# Shaping a nanobody against a rhodanese-like domain

The target is a rhodanese-like domain-containing protein from Pseudomonadota.

Target sequence: MKRSITPSELAKRLETGGAPLILDVRRTEDAQADPSQVPGAEGRDPTEAEVWAAELPPDREVVIYCKHGRSISNTVLETLQARGVNACFIEGGLTAWNEAADDKPHVEKS

The site centres on a long, proline-containing target loop and the helices beside it. The binder is a nanobody, and both chains are numbered sequentially rather than by an antibody scheme.

Starting nanobody: QVQLVESGGGLVQAGGSLRLSCAASGSKFGGFSLGWYRQAPGKQRELVAAIIFGREDTYADSVKGRFTLSRDNAKNTVYLQMNSLKPEDTAVYYCNVHYRKDYWGQGTQVTVSS

All structures and binding effects here are computed, and however plausible, none has been measured. Each variant makes substitutions in the running best nanobody and is compared with it.

## G54L and Y99R

What happens with leucine at CDR2 position 54 and arginine at CDR3 position 99?

Prediction: The variant is predicted to bind worse. Gly54 only grazes target Gly43, while Tyr99 rests against target Pro39. The variant has no reliable pose, so lost ring packing and a crowded CDR2 are both just possibilities. The starting design stays.

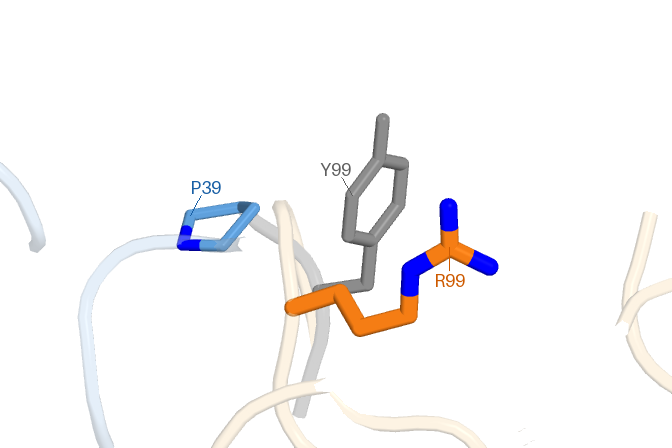
Y99R near target Pro39, overlaid on the earlier pose, with the old side chain gray, the new one orange and target residues blue. In every panel, a dashed line is a polar contact in that particular model; the description keeps to bonds found in a majority of the models.

## G31L and H98K

How does leucine in CDR1 fare alongside lysine in CDR3?

Prediction: The variant ranks about the same. Gly31's backbone hydrogen bond to target Gly40 gives way to a glancing leucine contact. Lys98 keeps histidine's packing on target Ser36 but loses its hydrogen bond to target Asn98. Neither bond seems essential, and neither substitution is kept.

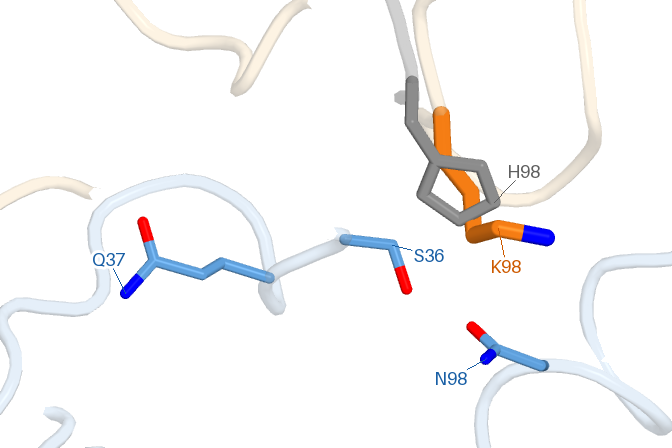
H98K with target Ser36, Gln37 and Asn98.

## F53N and R55Y

What if CDR2 takes asparagine at 53 and tyrosine at 55?

Prediction: The pair is predicted to strengthen binding. Asn53 preserves the backbone hydrogen bonds to target Gln37 and Gly43 and adds another bond to Gln37. Tyr55, like arginine, bonds to the backbone of target Arg26. It gives up a bond to target Thr28, but bonds to the side chain and backbone of target Asp24 and packs against Asp24, Thr28, Ala31 and Gly43.

A ring with a polar tip plausibly suits this mixed surface, though either substitution could supply the gain. Both carry forward.

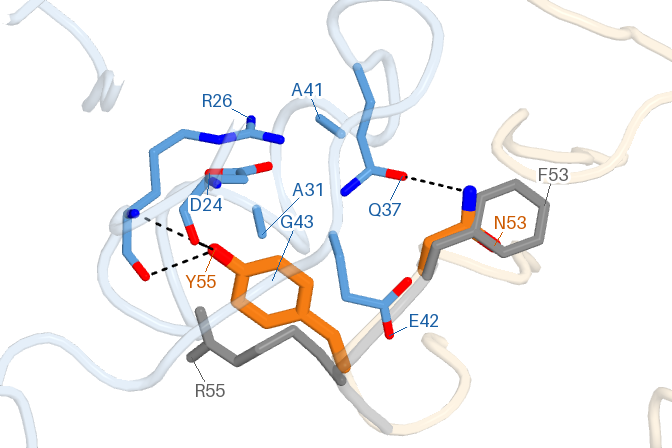
R55Y and F53N with target Asp24, Arg26, Ala31, Gln37 and Gly43.

## I52Q and Y55W

What do glutamine at 52 and tryptophan at 55 do to CDR2?

Prediction: This variant is a poorer predicted binder. Gln52 adds hydrogen bonds to the target backbone at Ala31, Asp34 and Pro35, but loses isoleucine's packing on target Gln37. Trp55 still bonds to target Asp24 yet misses tyrosine's bonds to the target backbone, and Asn53 loses its extra bond. The new bonds apparently do not offset these losses, and the pair is dropped.

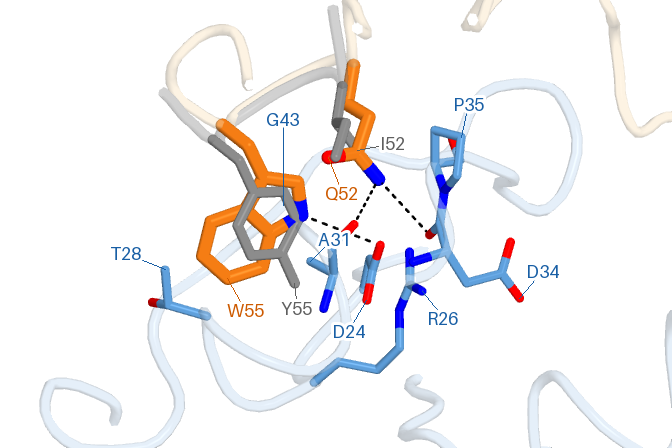
Y55W and I52Q with target Asp24, Arg26, Ala31, Asp34 and Pro35.

## G54I and Y99R

How does isoleucine at 54 combine with arginine at 99?

Prediction: The variant is predicted to bind far worse, and no dependable pose emerges. In the running best, Gly54 skims target Glu42 and Gly43, and Tyr99 lies on target Pro39. A branched side chain may hinder a turn that glycine allows, but arginine could equally be responsible. Neither is retained.

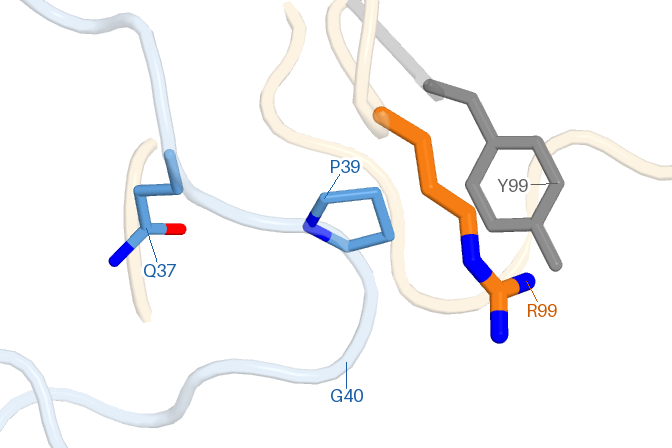
Y99R, overlaid on the earlier pose, with target Gln37, Pro39 and Gly40.

## I52E and N53S

What follows from glutamate at 52 and serine at 53?

Prediction: The variant ranks far lower and is discarded. Ile52 packs on target Ala31, Pro35 and Gln37, and Asn53 bonds to target Gln37 and Gly43. Burying a negative charge near target Asp34 could be costly, although without a trustworthy pose this remains an inference, and serine may contribute.

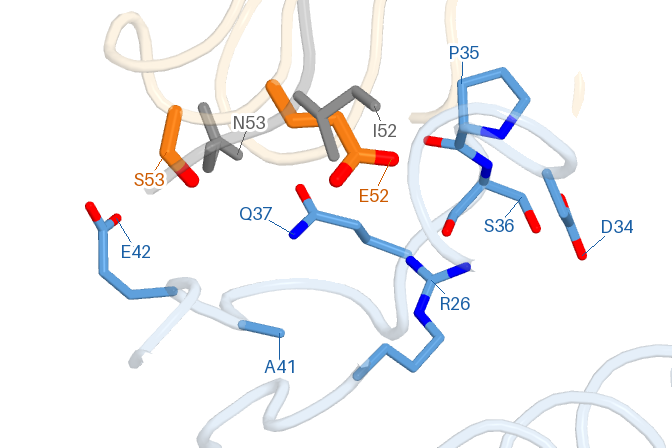
I52E and N53S, overlaid on the earlier pose, with target Asp34, Pro35, Gln37 and Glu42.

## A50K and G54S

How does CDR2 respond to lysine at 50 and serine at 54?

Prediction: These substitutions are predicted to weaken binding greatly, and the pose becomes uncertain. Ala50 sits against target Pro35, where a long, charged side chain may not fit. Another replacement of Gly54 also accompanies a loss, though never in isolation. The running best stands.

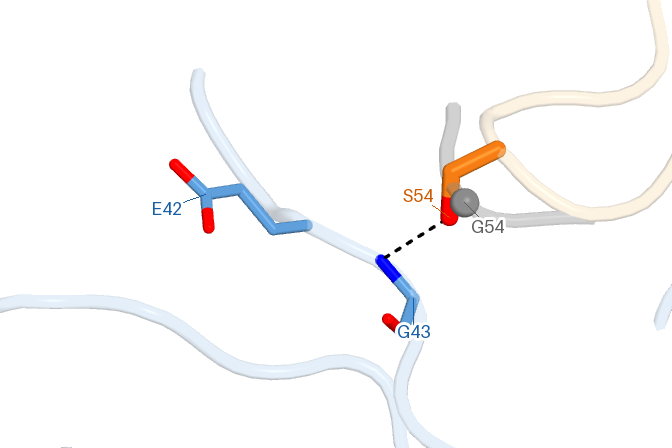
G54S with target Glu42 and Gly43.

## Y55K

What does lysine alone do at position 55, near target Asp24?

Prediction: The variant is predicted to bind more weakly, with no settled pose. Lysine could in principle pair with aspartate, but it lacks the ring that packs on target Thr28, Ala31 and Gly43. Tyrosine's shape and hydroxyl seem to matter more than positive charge, and Tyr55 stays.

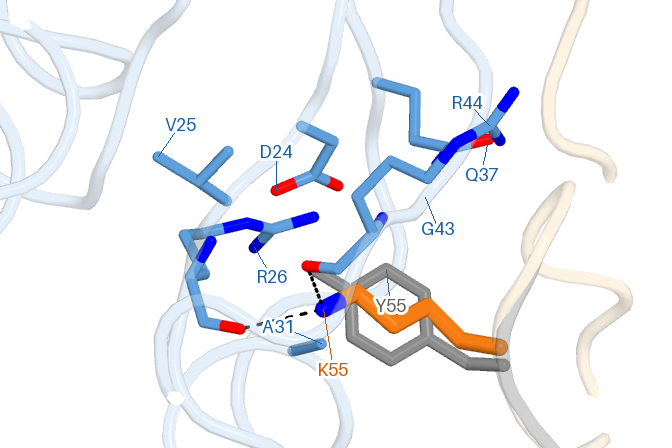
Y55K with target Asp24, Arg26, Ala31 and Gly43.

## A50S

What difference does a hydroxyl make at position 50?

Prediction: Predicted binding is essentially unchanged. Serine packs on target Pro35 as alanine does, suggesting that small size is enough here. Asn53 loses its extra bond to target Gln37 at no evident cost. Ala50 remains.

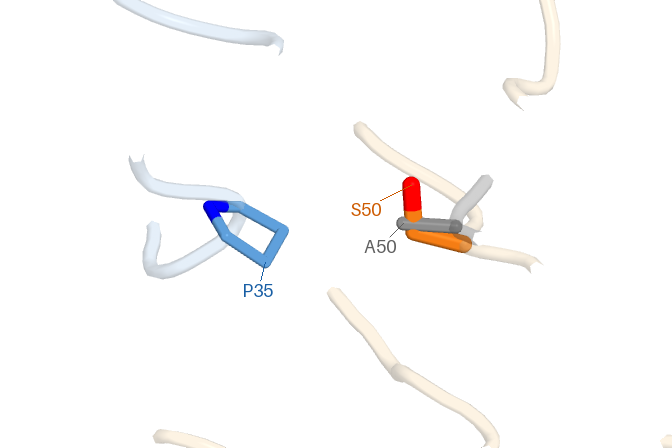
A50S with target Pro35.

## G31I and Y99N

What comes of isoleucine in CDR1 and asparagine in CDR3?

Prediction: The variant is predicted to bind more tightly. Gly31 only brushes the target by now, and Ile31 makes no lasting contact. Asn99 packs on target Pro39 as tyrosine does, so a ring is not required.

The pose shifts: binder Phe29 reaches target Pro39, binder His98 packs on target Asn98, and Asn53 trades its extra Gln37 bond for one to the backbone of target Ala41. This reseating may explain the gain, and both substitutions are kept.

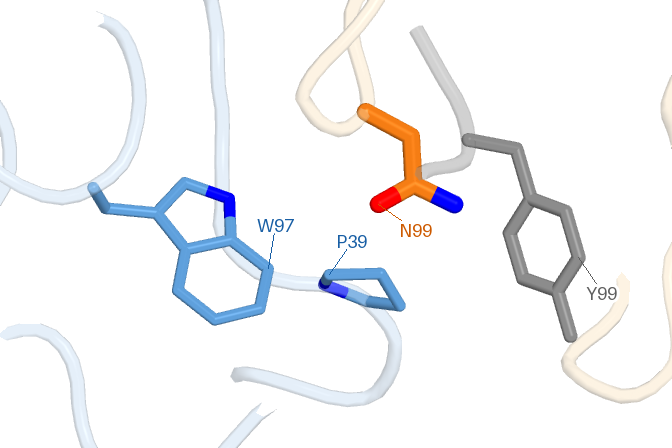
Y99N with target Pro39 and Trp97.

## F32Y and Y55W

How do larger aromatics fare at CDR1 position 32 and CDR2 position 55?

Prediction: The variant ranks lower. Tyr32 adds target Gln37 to phenylalanine's contact with Pro39. Trp55 gains a hydrogen bond to target Thr28 but loses those to Asp24 and Arg26, while binder Arg100 lets go of target Ala100. Both tryptophan variants lack tyrosine's bonds to the target backbone, a plausible shared weakness. The pair is set aside.

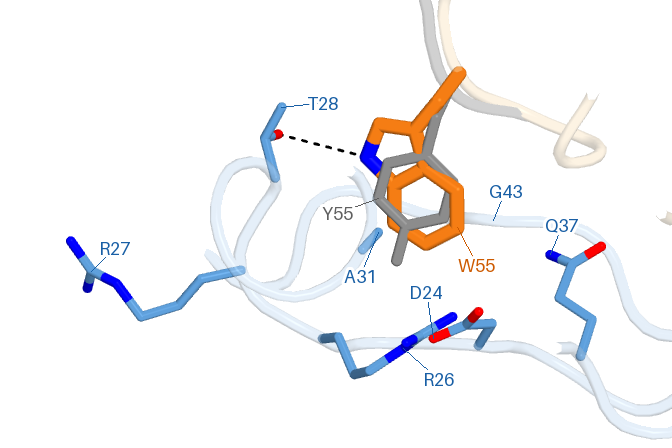
Y55W with target Asp24, Arg26, Thr28, Ala31 and Gly43.

## S33A and I52M

What happens with alanine at CDR1 position 33 and methionine at CDR2 position 52?

Prediction: The variant is a better predicted binder. Ala33 gives up serine's hydrogen bond to the backbone of target Pro35 and packs on target Ser36 as well as Gln37. Met52 touches the same residues as isoleucine. Binder Phe32 gains contact with target Val38, and binder His98 gains a backbone bond to target Ser36.

A small side chain and a flexible one may together let the target loop sit more snugly. Both carry forward.

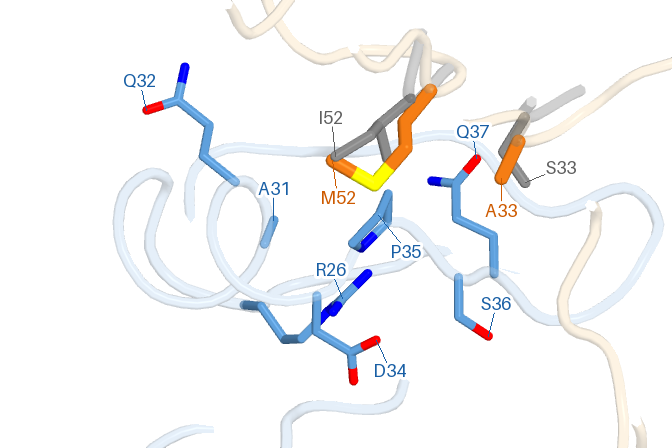
I52M and S33A with target Ala31, Pro35, Ser36 and Gln37.

## K101R

Does it matter which basic residue occupies CDR3 position 101?

Prediction: The variant ranks level with the running best. Lysine's salt bridge to target Asp103 is replaced by faint arginine contacts with target Ala101, Asp102 and His106. The bridge probably contributes little, as is common for exposed charge pairs. Lys101 stays.

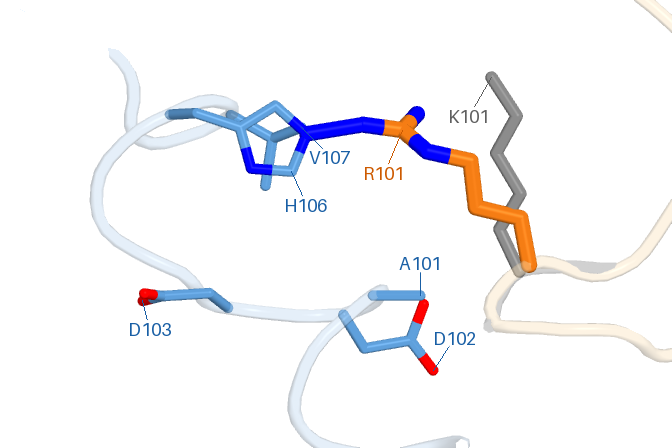
K101R with target Ala101, Asp102, Asp103 and His106.

## E56P

What does proline do at CDR2 position 56?

Prediction: This single substitution is predicted to strengthen binding. Glu56 hardly reaches target Gln32, whereas Pro56 packs on target Thr28 and bonds to Gln32 through its backbone carbonyl. Proline's rigidity may also hold CDR2 in a suitable shape. The variant becomes the running best.

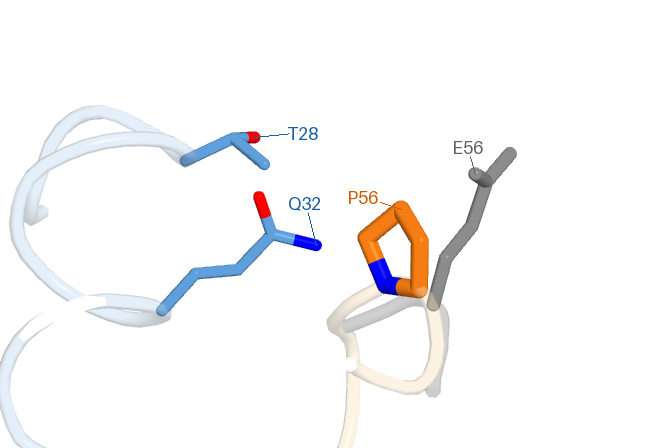
E56P with target Thr28 and Gln32.

## K28P and T58S

What about proline in CDR1, together with serine at CDR2 position 58?

Prediction: The variant is predicted to bind worse. Binder Lys28 bonds to the backbone of target Leu14, while proline makes no stable contact. Ser58 packs on target Gln32 as threonine does. Binder Phe29 and Phe32 lose contact with target Gly40 and Val38, respectively, hinting at a disturbed CDR1, though serine's part is untested. Neither is kept.

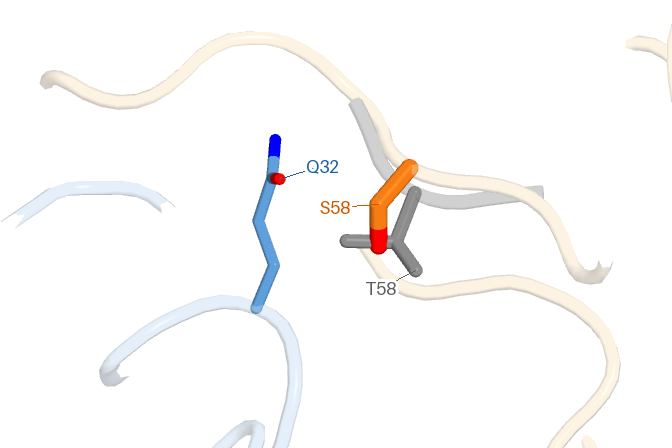
T58S with target Gln32.

## F32Y and K101R

How do tyrosine at 32 and arginine at 101 work together?

Prediction: Predicted binding stays about the same. Tyr32 matches phenylalanine's packing on target Gln37, Val38 and Pro39. Lys101 only grazes target Ala101 here, and arginine forms a salt bridge with target Glu108 without apparent benefit. Tolerance of Tyr32 suggests that Trp55 caused their earlier joint loss. The running best is unchanged.

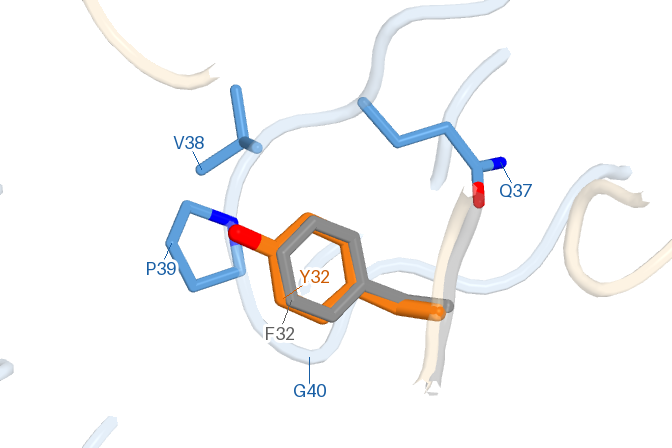
F32Y with target Gln37, Val38, Pro39 and Gly40.

## What this target wants

The best design overall carries G31I, S33A, I52M, F53N, R55Y, E56P and Y99N. It is predicted to bind far better than the start, with a confidently modelled interface.

Final nanobody: QVQLVESGGGLVQAGGSLRLSCAASGSKFGIFALGWYRQAPGKQRELVAAIMNGYPDTYADSVKGRFTLSRDNAKNTVYLQMNSLKPEDTAVYYCNVHNRKDYWGQGTQVTVSS

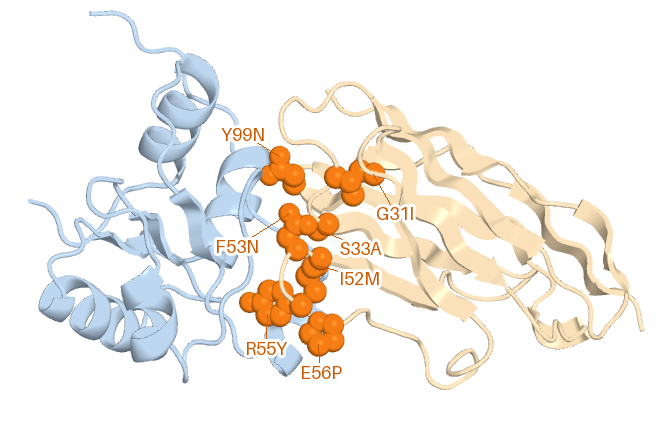
The final complex, with the target pale blue, the binder pale orange and side chains that differ from the start as orange spheres.

The predictions favor close packing along the target loop from Pro35 to Gly43. On the binder, that means aromatic Phe29 and Phe32 against target Pro39, small residues at 33 and 50, and a hydrophobic side chain at 52. Asn53 holds the loop largely through backbone hydrogen bonds.

Beside the loop, they favor binder Tyr55 for bonding to target Asp24 and Arg26, and Pro56 against target Thr28. In CDR3, His98 meets target Ser36, compact Asn99 spans target Pro39 and Trp97, and Arg100 lies on target Trp97 and Ala101. Salt bridges from binder position 101 appear to add little.

The predictions disfavor lysine at 55. More tentatively, since these come only in pairs, they argue against tryptophan at 55, lysine at 50, glutamine or glutamate at 52, arginine at 99, proline at 28 and replacing Gly54.